# Substitutions in a minibinder against an RNA 2',3'-cyclic phosphodiesterase

The target, an RNA 2',3'-cyclic phosphodiesterase from Chitinophagaceae: MYFIALLPTAEVGKEIIKIKQEFAEQYGPMYALKVLPHITLQVPFTADPALEKAFCDELTEFAKTQAPFEVSLKGFGTFPNKQNRVLFINVEKSETMSAMHRQLINFLRKEFGFSTMLARTGFTPHVTVAFKDLTDDQFNKSWPEYENKEYEATFKVNNLYFLRHNGKSWEVLQKCKLGGA

The starting binder, 68 residues long: SEEAERLRREAIKHIDKAIEFSREELGDFHAVEILKKAKEKVKNASPEELLRKAKRLRSKINLYAAFM

In silico complex, binder last:
């Protein structure tokens, strides 16, 4: 099981982990503490492990075509789905980020035969704070506070990340350096 | 065809696993909704579309990647 993501810098990553910890202490859900802070670019997919080198090589070449850019985090959000309650940090969607995402999805189509559905309909960048063990009661108690809660951070993206699930957790298989990073 | 229906069944098996990992191991609800939409596309695809997409997909990638 694989996916492709942006990861925050160590400093912003620690701030996000602190936000998750404070949420868990105040409202109870702890499951998000088991998952690294990330912004999903390509949703999870299955492939034969024999393709790992090909993905690493091609994503490294794709990353060289992309300039480093800044990501801005601002405030908190949720999705309307009642079956899977999620509270997350909003990612401000810039033109540069949206263009990079579209180019990644088109590159995956060209090199591997993936669909381009994500390029048309599917880019809603976010950073998860609470999920899975976030009950309806906990969500209803926390959301009025978090809906108006201020948080702002920026970080420079110098890499794309190719991740693999090892049976216990997500591991970085390849750190793909952007051009001029 | 029998090959197309085998491809459909295998694609659904793998996409259900990806849905499970997105919900359980990633906490990406948006990914879950995308994958559910792709699953409906696999279910509703003609045998001809399944065979065509399998030919265009790089070998050893699961077919559902061509629907997401």
């Amino acid at each position: 099981m694989y996916f492709i993501a942006l990861l925050p810098t160590a400093e912003v990553g620690k701030e996000i982990i602190k936000i998750k910890q404070e949420f868990a202490e105040q409202y109870g859900p702890m499951y998000a503490l088991k998952v690294l802070p990330h912004i999903t670019l390509q949703v999870p997919f299955t492939a034969d492990p024999a393709l790992e080198k090909a993905f690493c090589d091609e994503l490294t070449e794709f990353a060289k075509t992309q300039a480093p850019f800044e990501v801005s985090l601002k405030g908190f959000g949720t999705f309307p789905n009642k079956q899977n309650r999620v509270l997350f940090i909003n990612v401000e969607k810039s033109e540069t980020m949206s263009a990079m995402h579209r180019q990644l999805i088109n590159f995956l189509r060209k090199e591997f035969g993936f669909s381009t559905m994500l390029a048309r309909t599917g880019f809603t960048p976010h950073v998860t704070v609470a999920f899975k063990d976030l009950t309806d009661d906990q969500f209803n108690k926390s959301w009025p506070e978090y809906e108006n809660k201020e948080y702002e951070a920026t970080f420079k993206v110098n890499n794309l990340y190719f991740l693999r699930h090892n049976g216990k957790s997500w591991e970085v298989l390849q750190k793909c350096k952007l051009g001029g990073a | 065809s029998e090959e197309a229906e085998r491809l459909r069944r295998e694609a659904i098996k793998h996409i259900d696993k990806a849905i499970e990992f997105s919900r359980e191991e990633l906490g990406d609800f948006h990914a879950v909704e995308i994958l559910k939409k792709a699953k409906e596309k696999v279910k509703n695809a003609s045998p001809e579309e399944l065979l065509r997409k399998a030919k265009r997909l790089r070998s050893k990638i699961n077919l559902y990647a061509a629907f997401m």

The binder's first helix lies against target Met1, Lys132, His165 and Trp170, and the following turn reaches target Thr40 and Thr128. Its second helix covers target Val43, Phe79 and Val86, while its C-terminal stretch meets a hydrophobic patch around target Phe45, Phe112 and Phe114. Every structure here is a computed model, and every outcome a prediction rather than a measurement. Residues belong to the binder unless assigned to the target.

## F29M

Phe29, in the second helix, rests on target Asn84 and Val86. With methionine, predicted affinity is essentially unchanged, and the starting design remains the running best. Met29 touches the same pair, so the ring seems dispensable.

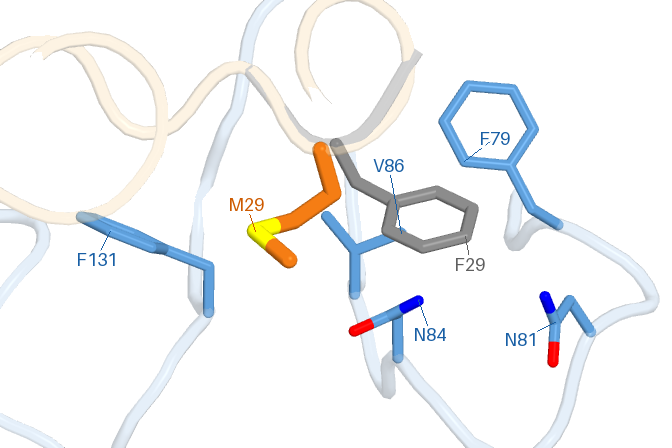
F29M beside target Phe79, Asn84 and Val86, with the old side chain gray, the new one orange and target residues blue. These views use one predicted model apiece and draw its polar contacts as dashes; the description keeps to bonds found in a majority of the models.

## D28L/H30T/R58Y/M68N

Asp28, in the turn, hydrogen-bonds to target Thr40, and His30 touches target Phe79 and Thr124. Loop residue Arg58 engages target Phe112, while terminal Met68 covers target Phe45 and Phe114. The modelled hold becomes far looser, and the mutant is dropped. It has no reliable placement, so contacts cannot tell us why.

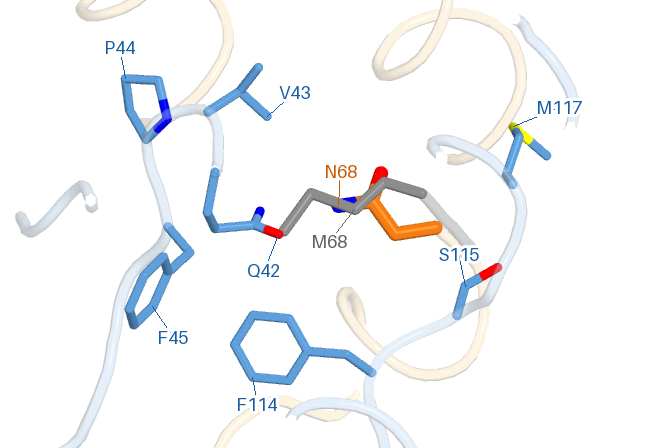
M68N with target Phe45, Phe114 and Ser115.

## R58K

Arg58 leans on target Phe112, and their backbones share a hydrogen bond. Lysine gives a predicted binder about as good, and is not kept. The packing survives without the hydrogen bond, and Lys60 picks up target Ala50. Another long side chain apparently serves here.

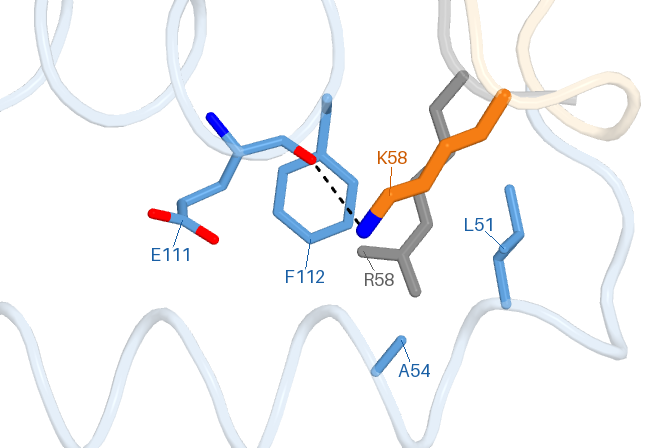
R58K near target Glu111 and Phe112.

## L26T/H30E/K41A/A66L

Leu26 ends the first helix among target Phe3, His38, Pro44 and Trp170. His30 touches target Phe79 and Thr124, Lys41 meets target Met117, and Ala66 grazes the target around Gly113. Once these four change, the computed interaction is severely undermined.

Thr26 retains only target Phe3 and Trp170, Ala41 disengages, and Arg58 loses target Phe112. Hydrogen bonds from Glu30 to target Thr124 and packing of Leu66 on target Gly113 do not compensate. Threonine may underfill the leucine's pocket, but its effect is not isolated.

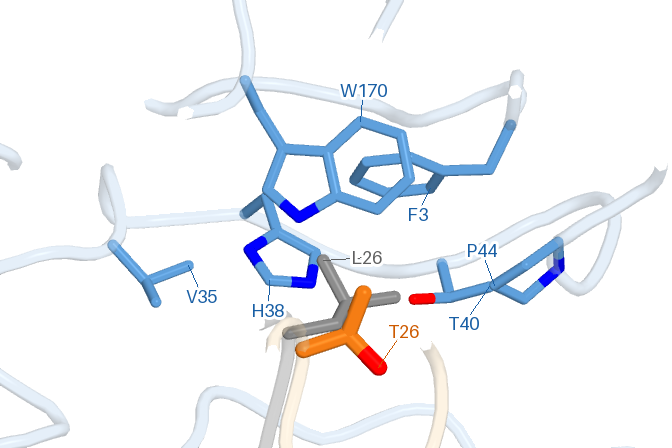
L26T among target Phe3, His38, Pro44 and Trp170.

## I34L/L35D/N62Q/Y64I

Ile34 and Leu35 cover target Val43, and Asn62 brushes target Thr46. Tyr64, in the last helix, lies on target Phe45 and hydrogen-bonds to the target backbone at Pro44 and Thr46. The prediction is a large loss of affinity, with no dependable binding geometry. A carboxylate facing valine and removal of the tyrosine are both plausible causes.

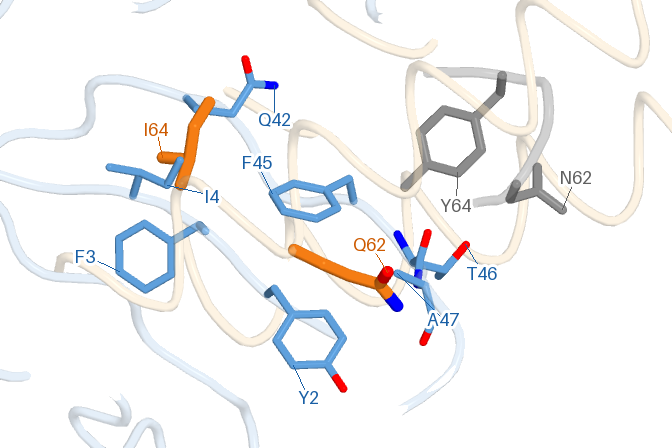
Y64I and N62Q, laid onto the earlier design's pose, near target Phe45 and Thr46.

## K60G

Loop residue Lys60 contacts target Asp48 and Leu51, pairing its backbone with that of the aspartate. Glycine tightens the predicted hold, and this mutant becomes the running best. The backbone hydrogen bond persists while the packing disappears. Contacts alone don't explain the gain; perhaps glycine lets the loop adopt its bound shape with less strain.

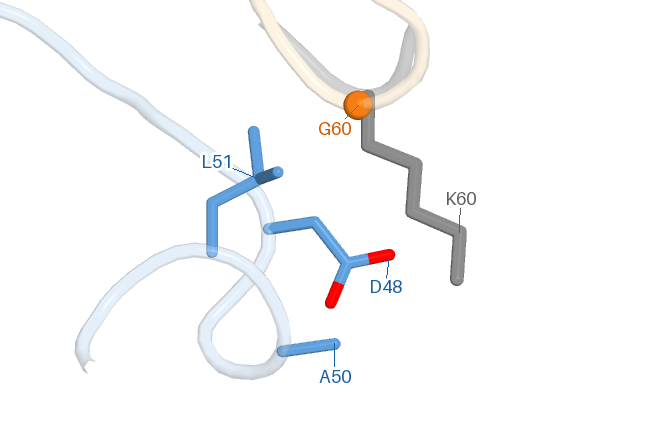
K60G beside target Asp48, Ala50 and Leu51.

## R58G/F67L

Arg58 holds target Phe112, whereas Phe67, in the last helix, only skims target Ser115 and Met117. This pair leaves a binder predicted to be weaker. Gly58 makes no lasting contact, Leu67 stays peripheral, and Met68 slips off target Phe114. Position 58 is the likelier cause, though both changed together.

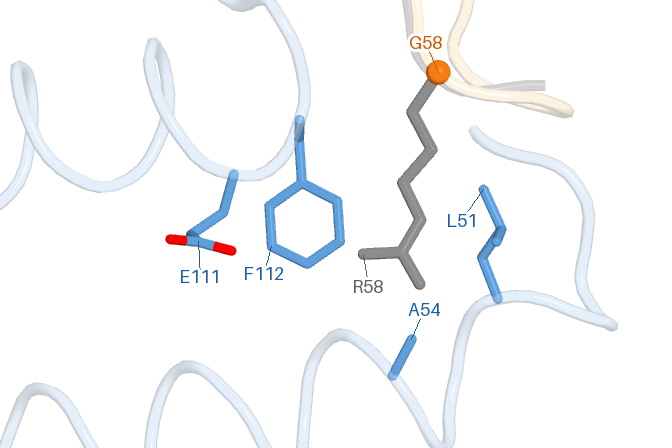
R58G near target Leu51, Glu111 and Phe112.

## D28L/A66Q

Asp28 hydrogen-bonds to target Thr40, and Ala66 sits at the rim near target Gly113. With both replaced, the modelled interaction is undermined. Leu28 lies against target Thr40 and Val43, and Gln66 remains marginal. Hydrogen bonds appear at Arg58 and Asn62, but the first helix sheds contacts. Losing the turn's polar bond may be the main cost.

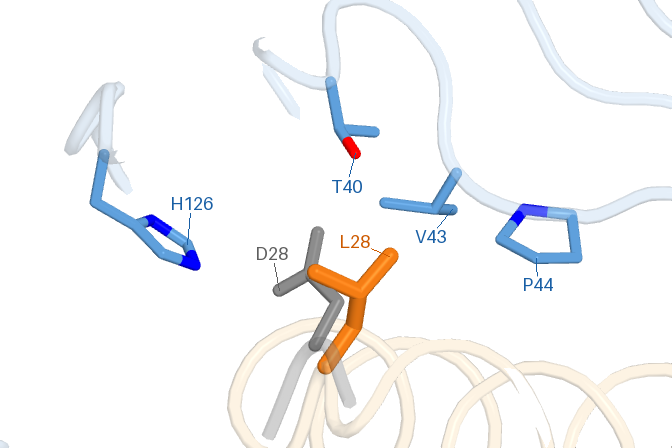
D28L with target Thr40, Val43 and His126.

## F21K/E24D

On the first helix, Phe21 lies against target Met1, His165 and Trp170, and Glu24 forms a salt bridge with target Lys132. Predicted affinity rises, so both substitutions join K60G in the running best.

Lys21 keeps the same partners, presumably through its aliphatic stem, and Asp24 keeps the bridge. Asn62 gains a backbone hydrogen bond with target Thr46, although His14 loses its bond to that residue and Glu25 leaves target Trp170. The gain may reflect this resettling, and neither substitution can be credited alone.

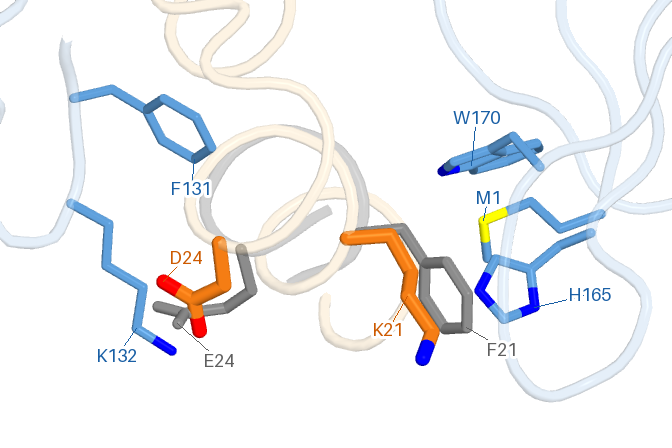
F21K and E24D with target Met1, Lys132, His165 and Trp170.

## L57F

Loop residue Leu57 sits against target Gly113. Phenylalanine leaves the computed hold much looser. The ring also reaches target Phe114, but Arg58 loses its backbone bond to target Phe112 and Tyr64 its packing on target Pro44. The extra bulk probably displaces the loop.

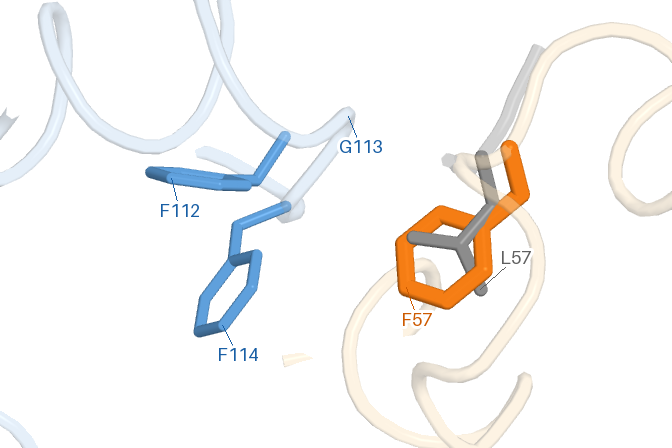
L57F against target Phe112, Gly113 and Phe114.

## E25R/G27P

Glu25 hydrogen-bonds to target His165, and the backbone of Gly27, in the turn, to target Thr128. The mutant is predicted to be a far weaker binder. Arg25 finds bonds to target Gly167 and Trp170, but both original bonds are gone. Proline lacks an amide hydrogen and restricts the backbone, so it may distort the turn; the charge reversal could also contribute.

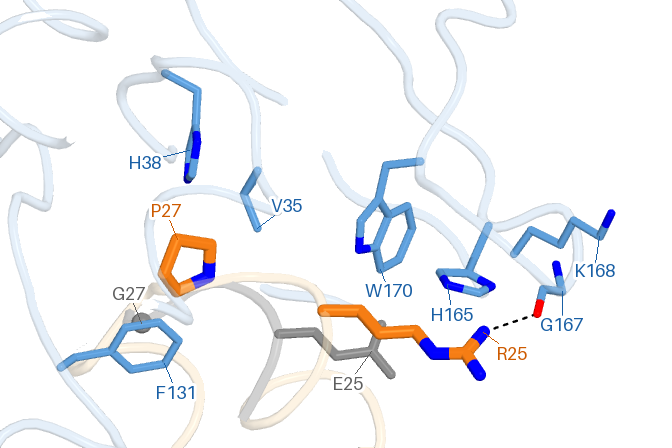
E25R and G27P with target His38, His165, Gly167 and Trp170.

## D24P

Asp24 pairs with target Lys132. Once proline replaces it, the predicted interaction is badly undermined. The salt bridge disappears and Pro24 hardly reaches the target. Since glutamate and aspartate both serve here, lost charge and a disturbed helix are the likely reasons.

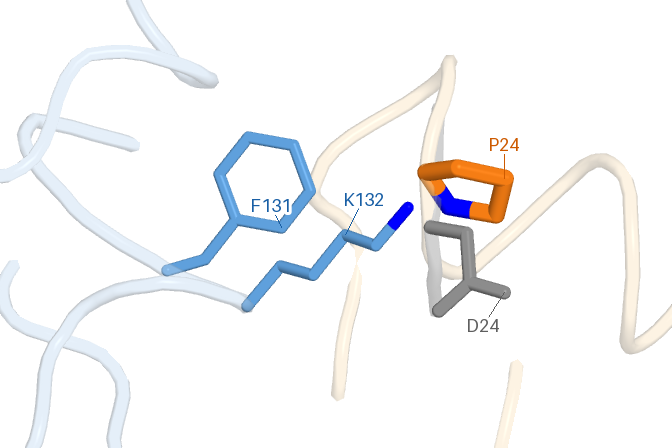
D24P beside target Phe131 and Lys132.

## D28L

Asp28, bonded to target Thr40, now changes alone. The predicted result is a loss of affinity. Leu28 still touches the threonine but cannot replace the hydrogen bond, and Leu35 loses target Val43. This suggests a polar requirement, consistent with both earlier mutants carrying D28L.

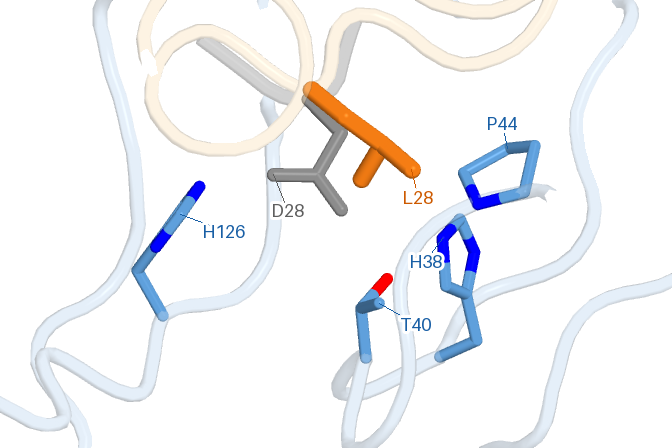
D28L among target His38, Thr40 and His126.

## F29M/K36E

In the running best, Phe29 contacts target Phe79, Asn81, Asn84 and Val86, while Lys36, further along the helix, grazes target Gln83 and Asn84. The modelled hold stays about as it was, and the pair is not kept. Met29 retains target Asn84 and Val86, and Glu36 has no stable partner, suggesting that both positions are tolerant.

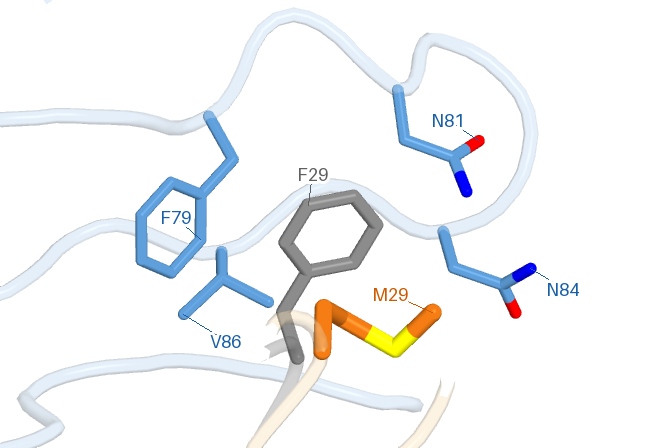
F29M with target Phe79, Asn81, Asn84 and Val86.

## K17I/F29M/H30A/K36E

The same pair returns with substitutions at Lys17, which now only brushes target Met1, and His30, which touches target Thr124 and bonds to the backbone of target Gly122. The predicted interaction is strengthened, and all four enter the running best.

Ile17 settles on target Met1 as Lys21 leaves it, Met29 and Ala30 both touch target Phe79, and Glu25 gains a hydrogen bond to target Trp170. Because F29M/K36E alone is neutral, the gain probably needs K17I, H30A or both, perhaps through better hydrophobic packing.

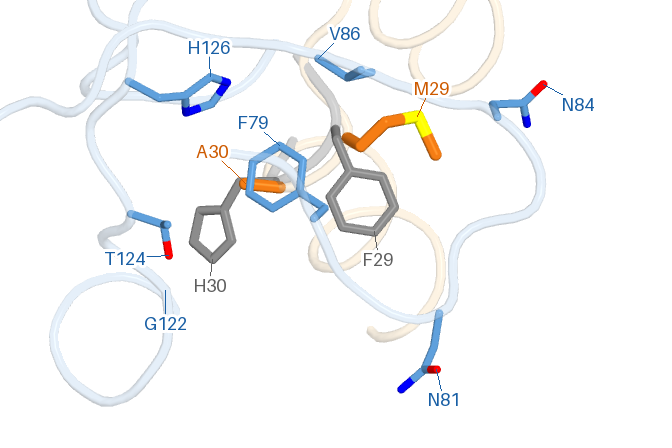
F29M and H30A with target Phe79, Val86, Gly122 and Thr124.

## What this target wants

The best design overall carries K17I/F21K/E24D/F29M/H30A/K36E/K60G and is predicted to bind far better than the start: SEEAERLRREAIKHIDIAIEKSRDELGDMAAVEILEKAKEKVKNASPEELLRKAKRLRSGINLYAAFM

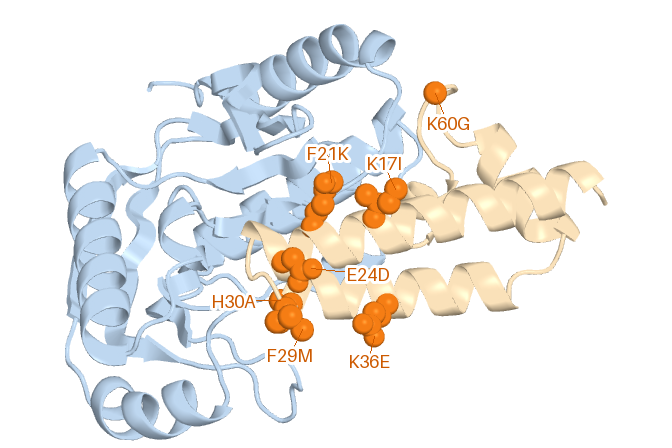
The final complex, with the target pale blue, the binder pale orange and side chains that differ from the start as orange spheres.

Around the first turn, the predictions favor an acidic residue at 24 facing target Lys132, and aspartate at 28, which in the final model hydrogen-bonds to target Thr40 and His126. Combined substitutions give less direct support for keeping Glu25, Leu26 and Gly27, and for a hydrophobic residue at 17, lysine at 21 and a small residue at 30. Position 29 accepts phenylalanine or methionine.

At the hydrophobic patch, they favor leucine at 57, a long side chain at 58 and glycine at 60. Ile61, Tyr64 and Met68 cover the target's phenylalanines, as Ile34 and Leu35 cover its Val43, though none was changed alone. The models argue against an aromatic ring at 57, leucine at 28 and proline at 24, and more tentatively against proline at 27 or a charge at 35.